The target was LuxO, a bacterial regulatory protein; the sequence used may cover only one domain.

Target sequence: MIESAASSKATVFITGESGTGKEVCAEAVHAASPRNDKPFVALNCAAIPKELIESELFGHVKGAFTGASTERQGAVELAHQGTLFLDELCEMDLDLQSKLLRFIQTGTYQKVGASKTNTVDVRFVCATNRNPWQEVQEGRFREDLYYRLHVIPVSLPPLRERGDDVLEIAHALLA

The starting design, a 71-residue minibinder with three helices: QPGRFSPRMRRLARRAFRELRRRLRGASEERQRQAAAAVAALVELAENAGIGEEQFEKMLEVVYRRFVRRQ

The two are predicted to dock like this:
């Protein structure tokens, strides 16, 4: 049987405007995968203060920064053996993008404030409402990370205020 | 690439659009558009990624759970 996007570990990279179904698409990929009975963990980088995204992703040890009064598990640990959905990943700064690239390549990471190396097995789904290649050209997104993530691209059509007919949207996409 | 988005999968997608339109007729325009966008996204995924028919049906069930079924 030919391996499909849902049954492989290949990263699905979703682009589309807000409200086009990126999260539902990511959940559907997970549900159709061999990992469907494992965690689906979503991290929306636009909903998190930029200085806290690394801690939300990789976790932190007690005292890692001002306000780190307790240790915290990261999204990657919570998604072990499952699927990690990185929504609006272009909100990550370049330093965090470098750490993400290493994690994608090796399956290993360090909590903020620690030198201990941790290993997890995570399948990725990524999404952005930006043009990721334009972000690369303008120096806000690493080119090496782009190629590592842009494996199975899915472009979701924008929502339009015309017709209001579900069939019109379906017809345009199926044609 | 033969059979990645088969005639059967196309029929499943059309059936899903029709069912969603029927079940969401009284819902807000935004909810109807979001459901349509979700099915359209799954079609796009299937065309680009070689999704099998069984997998595609599972993906459509996620859409039904999110937009039609109440639990």
């Amino acid at each position: 049987m030919i391996e499909s996007a849902a049954s492989s570990k290949a990263t699905v990279f979703i682009t589309g405007e807000s409200g086009t179904g990126k999260e539902v698409c990511a959940e559907a990929v997970h549900a159709a995968s061999p990992r469907n009975d494992k965690p689906f963990v979503a991290l929306n980088c636009a909903a998190i203060p930029k200085e806290l995204i690394e801690s939300e992703l990789f976790g932190h040890v007690k005292g890692a920064f001002t306000g780190a009064s307790t240790e915290r598990q990261g999204a990657v640990e919570l998604a072990h053996q499952g699927t990690l959905f990185l929504d609006e990943l272009c909100e990550m700064d370049l330093d965090l993008q470098s750490k993400l690239l290493r994690f994608i390549q090796t399956g290993t990471y360090q909590k903020v404030g620690a030198s201990k190396t941790n290993t997890v097995d995570v399948r990725f789904v990524c999404a952005t409402n930006r043009n990721p290649w334009q972000e690369v050209q303008e120096g806000r997104f690493r080119e090496d990370l782009y190629y590592r993530l842009h494996v199975i691209p899915v472009s979701l059509p924008p929502l339009r205020e015309r017709g209001d007919d579900v069939l019109e949207i379906a017809h345009a996409l199926l044609a | 690439q033969p059979g990645r988005f088969s005639p059967r999968m196309r029929r499943l997608a059309r059936r899903a659009f029709r069912e969603l339109r029927r079940r969401l007729r009284g819902a807000s325009e935004e909810r109807q558009r979001q459901a349509a966008a979700a099915v359209a996204a799954l079609v796009e995924l299937a065309e680009n990624a070689g999704i099998g028919e069984e997998q595609f049906e599972k993906m459509l069930e996620v859409v039904y759970r999110r937009f039609v079924r109440r639990q």

The site on LuxO comprised a helix running from Lys22 to Ala32, the loop around Thr20 just before it, strand residues including Ile14, Val154 and Leu156, a C-terminal helix bearing Val166 to Leu174, and an N-terminal loop around Ala5. All structures were computed, as was every judgment that a change raised, lowered or preserved binding; nothing was measured. Each round made replacements in the best binder so far, called the parent sequence.

## Round 1: p.Val62Lys

Binder Val62, in helix 3, rested against target Glu27 and Ala28. Per the model, p.Val62Lys probably impaired recognition severely, and it was dropped. The variant could not be placed reliably on the target. A long, charged side chain presumably fitted poorly against Ala28, despite the nearby glutamate.

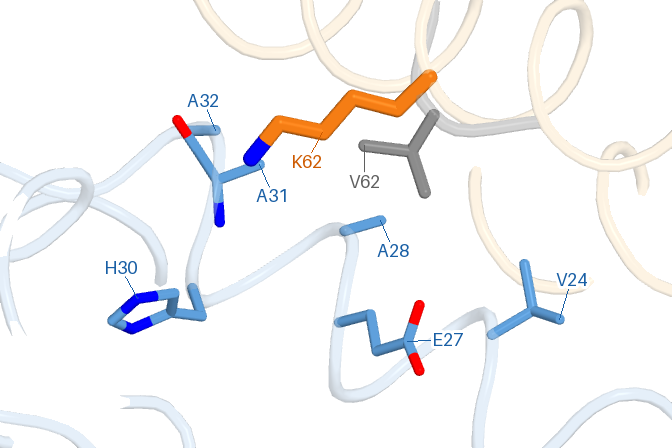
The p.Val62Lys variant laid onto the earlier pose, with the old side chain gray, the new one orange and target residues, including Glu27 and Ala28, blue. Dashes in these pictures mark polar contacts in a single prediction; a bond that most other predictions lack is treated as absent in the text.

## Round 2: p.Ala36Ile + p.Ala41Tyr

In binder helix 2, Ala36 touched target Val166 and Ala41 touched target Leu156. With both replaced, predicted affinity rose, and the variant became the parent sequence.

Ile36 made no consistent contact. Tyr41, however, packed against target Ile14, Thr20, Gly21, Lys22, Cys25, Val154 and Leu156, and hydrogen-bonded to Thr20. Its ring probably filled a pocket that alanine had left largely empty, though this round did not separate the two replacements.

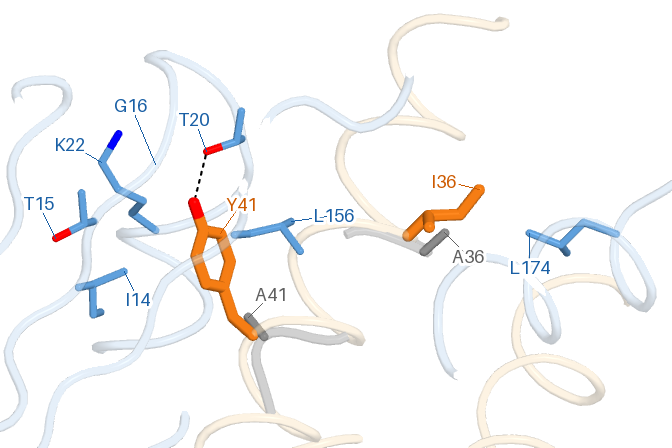
p.Ala36Ile + p.Ala41Tyr, with target Ile14, Thr20, Lys22 and Leu156.

## Round 3: p.Gln1Trp + p.Ile36Asp

Neither Gln1, at the binder's N terminus, nor Ile36 had a stable partner on the target. The pair of replacements left a weaker predicted binder and was discarded. Trp1 reached target Leu156 and Leu173, while Asp36 met target Val166. A carboxylate against that nonpolar surface may have cost more than any gain from the tryptophan.

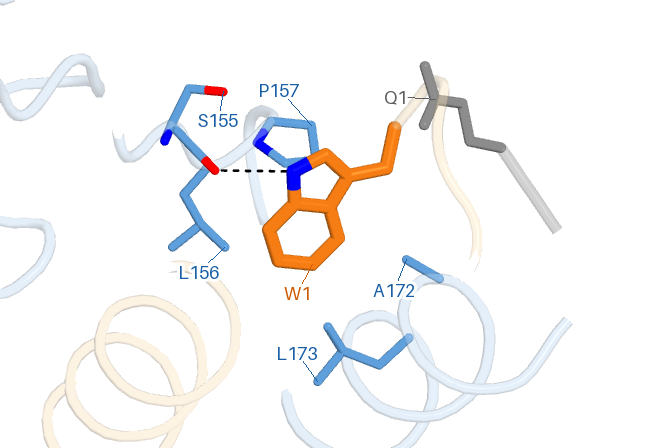
p.Gln1Trp near target Leu156 and Leu173, with the old binder laid onto the new pose.

## Round 4: p.Ala38Ser

Binder Ala38, in helix 2, lay against target Val24. In the predictions, p.Ala38Ser underperformed the parent sequence. Serine kept the same contact, so the likely cost was a hydroxyl beside a hydrophobic side chain that could offer it no hydrogen bond.

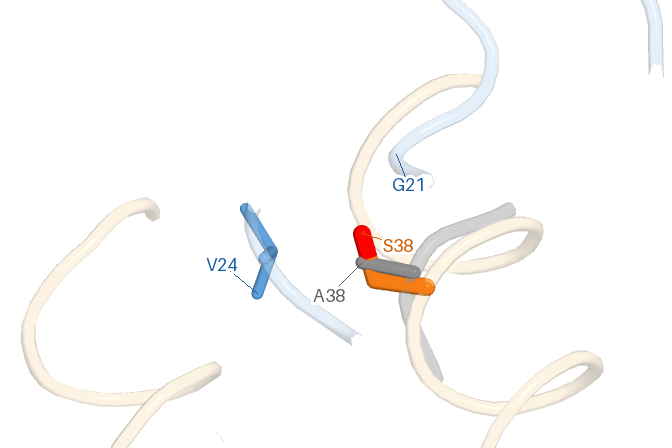
p.Ala38Ser, with target Gly21 and Val24.

## Round 5: p.Ile36Val

Binder Ile36, still without a consistent contact, was shortened by one carbon. Binding was expected to be weaker than the parent's, so isoleucine stayed. Val36 actually gained contacts with target Val166 and Ile169, which left the result unexplained; valine's lower helix propensity was one possibility.

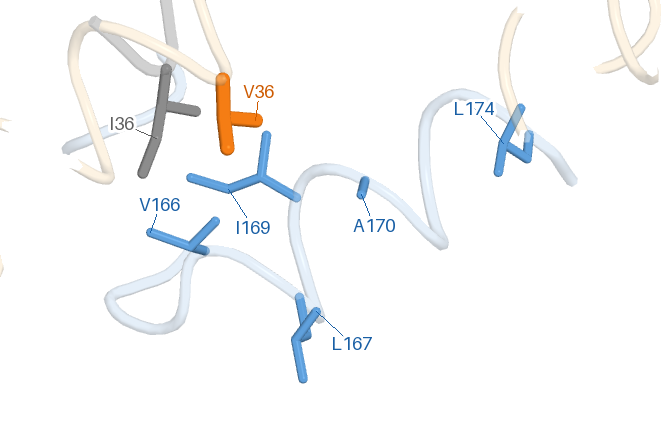
p.Ile36Val, with target Val166, Leu167 and Ile169.

## Round 6: p.Gly3Tyr + p.Gln34Asn

Binder Gly3, in a loop, had no regular partner, and Gln34 in helix 2 grazed target Gly19 to Gly21. According to the model, replacing both probably harmed recognition greatly, and neither change was kept. Tyr3 only brushed target Pro157 and Asp164, and Asn34 held no contact. Binder Tyr41 and Leu45 lost target Val154 and Val12, respectively, suggesting that helix 2 sat less well on the strands.

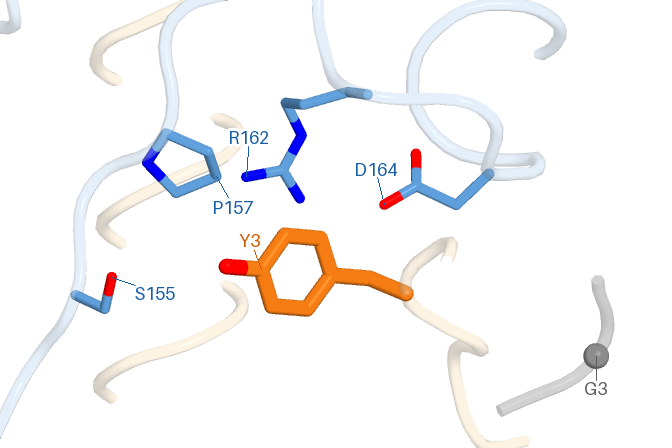
p.Gly3Tyr near target Pro157 and Asp164, with the old binder laid onto the new pose.

## Round 7: p.Leu42His

Binder Leu42, in helix 2, sat against target Cys25 and Ala28. With histidine there, computed affinity fell far below the parent's. No reliable bound arrangement emerged, probably because a polar, rigid ring could not stand in for leucine on this nonpolar helix face.

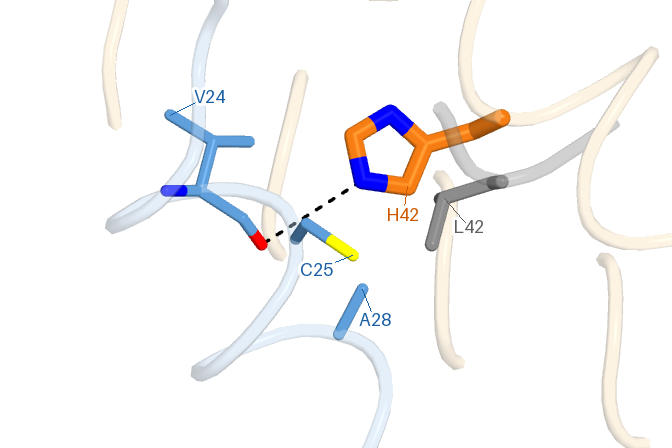
p.Leu42His, with target Val24, Cys25 and Ala28.

## Round 8: p.Tyr41Gly

Binder Tyr41 occupied the pocket between target Thr20, Cys25 and Leu156. Removing its side chain left a weaker binder in the model, so tyrosine was retained. Gly41 made only glancing contacts, and the Thr20 hydrogen bond was gone. This supported a role for the ring, although glycine may also have loosened the helix.

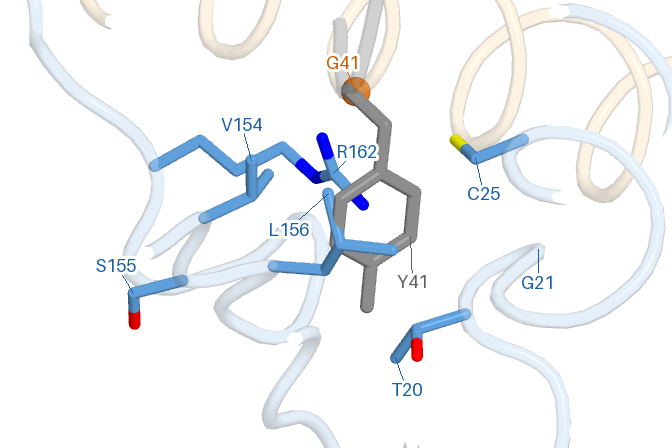
p.Tyr41Gly, with target Thr20, Cys25, Val154 and Leu156.

## Round 9: p.Arg21Met + p.Ala37Pro

Binder Arg21, in helix 1, had no persistent contact in this parent, while Ala37 touched target Thr20. The double replacement was predicted to underperform the parent sequence by a wide margin. Met21 found no partner and Pro37 still touched Thr20, so the contacts gave no explanation. Proline, lacking a backbone NH, plausibly distorted helix 2.

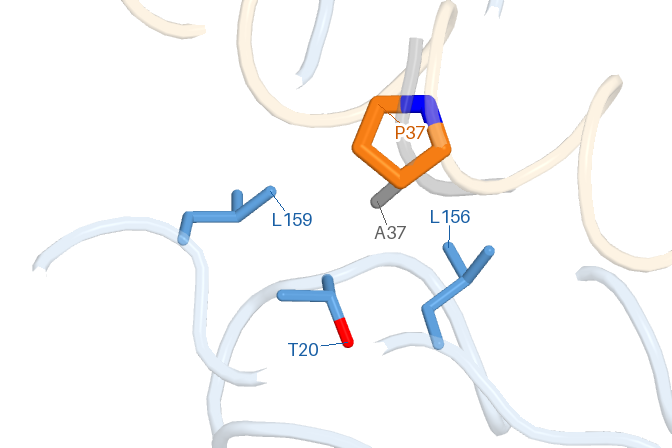
p.Ala37Pro, with target Thr20, Leu156 and Leu159.

## Round 10: p.Glu47Arg

Binder Glu47, late in helix 2, did not engage the target consistently. For the arginine variant, binding was expected to be stronger, and it became the parent sequence.

Arg47 lay against target Leu173 and hydrogen-bonded to its backbone, while binder Arg14 and Phe17 gained contact with target Leu174. The C-terminal end of a helix exposes carbonyl oxygens, which probably suited a positively charged donor better than a carboxylate.

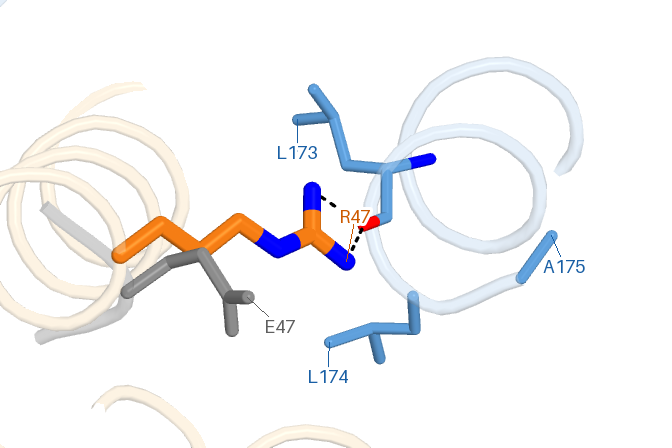
p.Glu47Arg, with target Leu173, Leu174 and Ala175.

## Round 11: p.Glu44His

Binder Glu44, in helix 2, leaned on target Leu173. Per the model, histidine probably impaired recognition badly, and it was rejected. His44 hydrogen-bonded to the backbone of target Ser155, but binder Tyr41 lost target Ile14 and Lys22. The new bond may have come at the price of a less well seated tyrosine.

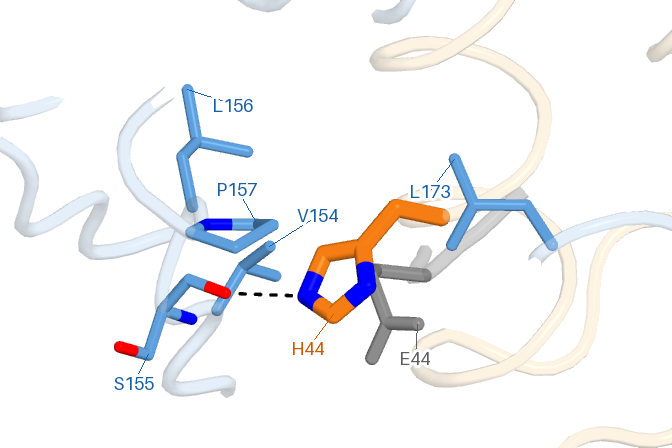
p.Glu44His, with target Ser155, Leu156 and Leu173.

## Round 12: p.Tyr41Gly

Binder Tyr41, still in its pocket and bonded to target Thr20, was replaced again, now alongside Arg47. Relative to the parent sequence, predicted affinity dropped sharply. Gly41 merely skimmed target Val154 and Leu156, and binder Ala40, Leu45 and Arg47 all lost packing contacts. The ring seemed to help position much of helix 2.

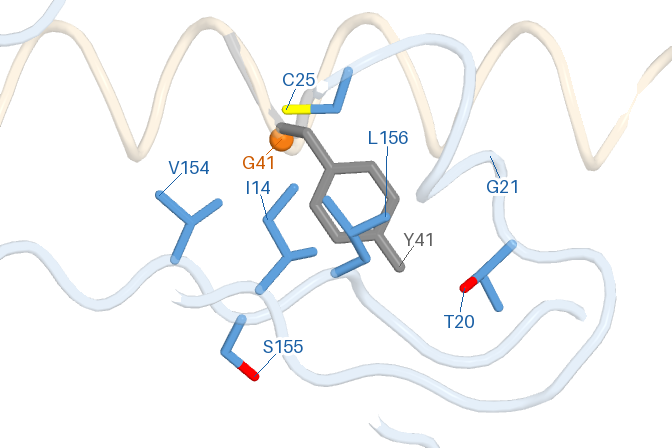
p.Tyr41Gly, with target Ile14, Thr20, Val154 and Leu156.

## Round 13: p.Phe17Val + p.Met59Phe

Binder Phe17, in helix 1, covered target Ala170 and Leu174; Met59, in helix 3, contacted target Ala6, Ala28, Val29 and Ala32. Together the replacements left a much weaker predicted binder and were abandoned. The model found no dependable complex. Valine may have left a gap, or phenylalanine may have crowded a space suited to flexible methionine; the effects could not be separated.

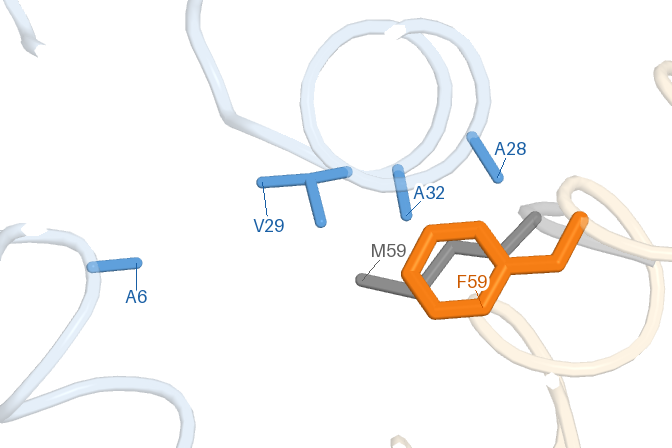
p.Met59Phe, with target Ala6, Ala28, Val29 and Ala32.

## Round 14: p.Asn48Val

Binder Asn48, at the end of helix 2, hydrogen-bonded to the backbone of target Pro153. The valine variant fell far short of the parent sequence in the predictions. Val48 only grazed target Ile152 and Pro153. The strand backbone probably needed a polar partner, which valine's side chain could not be.

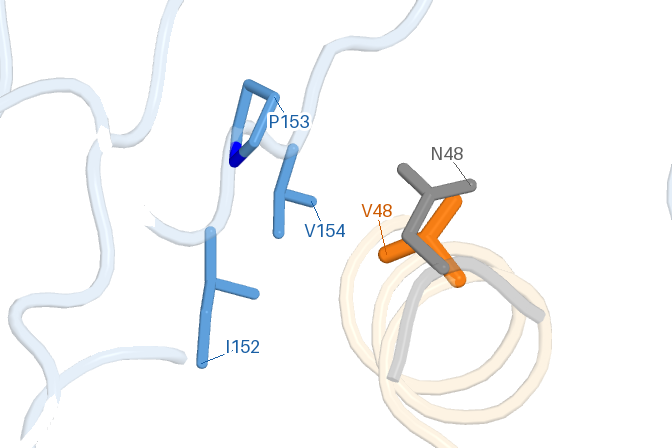
p.Asn48Val, with target Ile152, Pro153 and Val154.

## Round 15: p.Gln34Glu + p.Gly50Pro

Binder Gln34 now hydrogen-bonded to the backbone of target Gly19, and Gly50, in the loop after helix 2, lightly touched target Glu3 to Ala5. Binding of the double variant was expected to be stronger, and it became the parent sequence.

Glu34 rested on target Gly21, Pro50 formed a backbone-to-backbone hydrogen bond with target Ala5, and binder Arg10 gained a bond to the backbone of target Ala175. Proline may have stiffened the loop in a useful shape, but neither replacement was tested alone.

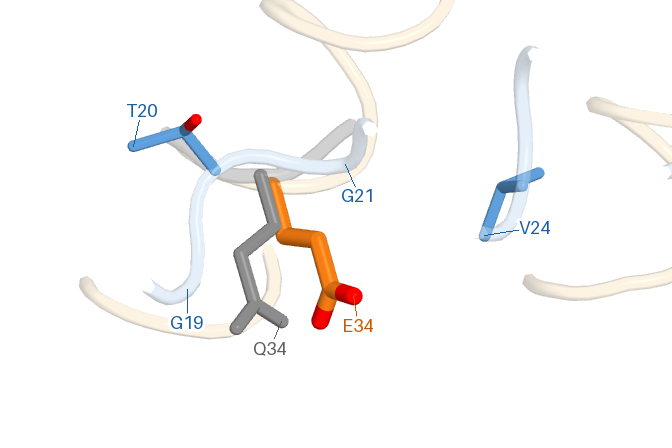
p.Gln34Glu, with target Gly19, Thr20 and Gly21.

## Round 16: p.Leu42Asn + p.Arg66Val

Binder Leu42 contacted target Cys25 and Ala28, while Arg66, in helix 3, lay on target Val24 and formed a salt bridge with Glu27. The model indicated that replacing both probably damaged recognition severely, and the parent was retained. The binder docked differently, with Asn42 bonded to the backbone of target Ser155 and Val66 against target Ala28 and Val29. Losing the leucine, the salt bridge or both likely undermined the original arrangement.

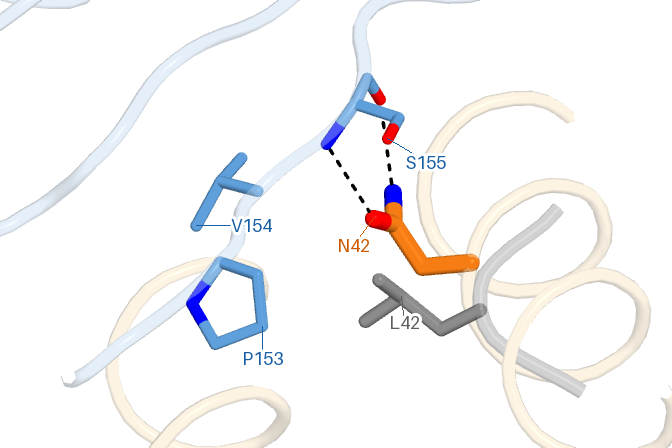
p.Leu42Asn near target Val154 and Ser155, with the old binder laid onto the new pose.

## Round 17: p.Tyr41Gly + p.Glu44Ser

Binder Tyr41 filled its pocket, and Glu44 touched target Leu173. With both replaced, modelled affinity was lower than the parent's. Ser44 contacted target Val154 and bonded to the Ser155 backbone, but Gly41 scarcely reached the pocket walls. The serine contacts apparently did not make up for the missing ring.

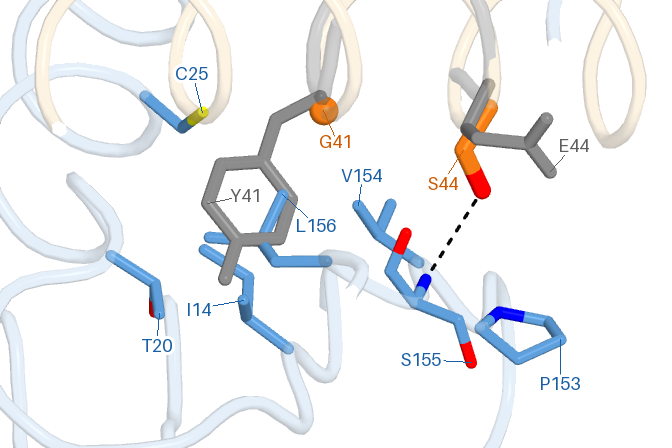
p.Tyr41Gly + p.Glu44Ser, with target Cys25, Val154, Ser155 and Leu156.

## Round 18: p.Arg47Lys + p.Pro50Lys

Binder Arg47 and Pro50 hydrogen-bonded to the backbones of target Leu173 and Ala5, respectively. Two lysines left an about equally good binder in the prediction, and the parent sequence stayed. Both bonds survived, and Lys50 also touched target Ser4. Lysine could probably supply the same charge and donor at position 47, while the backbone bond at position 50 did not require proline.

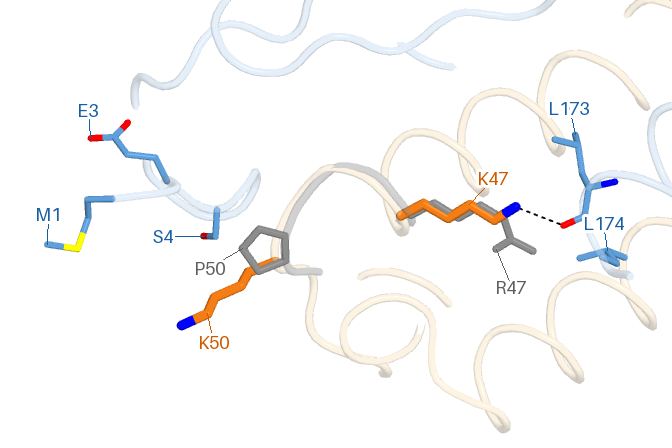
p.Arg47Lys + p.Pro50Lys, with target Glu3, Ser4, Leu173 and Leu174.

## The final design

The best design came from round 15 and carried p.Gln34Glu + p.Ala36Ile + p.Ala41Tyr + p.Glu47Arg + p.Gly50Pro. It was predicted to be far better than the start, with a confidently modelled interface.

Final sequence: QPGRFSPRMRRLARRAFRELRRRLRGASEERQREAIAAVAYLVELARNAPIGEEQFEKMLEVVYRRFVRRQ

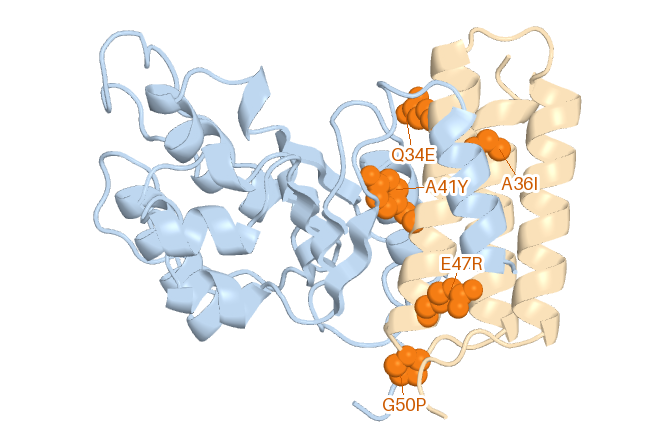
The final complex, with the target pale blue, the binder pale orange and side chains that differ from the start as orange spheres.

## What the predictions favored

Binder helix 2 carried much of the interface. The predictions favored tyrosine at position 41, filling the pocket and bonding to target Thr20, supported by nonpolar Ala38 and Leu42. They also favored hydrogen bonds to the target backbone: from asparagine at binder position 48, a positively charged side chain at 47, and the main chain at 50. Binder Ile36 and Glu44 fared better than the alternatives tried, while Glu34 was supported only as part of a pair. On the flanking helices, binder Val62 appeared to need a compact nonpolar side chain; Phe17, Met59 and the salt-bridging Arg66 looked worth keeping, though they were changed only in pairs.

The predictions disfavored polar or charged groups against the nonpolar face formed by target Val24, Cys25 and Ala28, an empty tyrosine pocket, and probably proline within helix 2. New contacts alone were a poor guide, especially when they came with a loss of packing around binder Tyr41.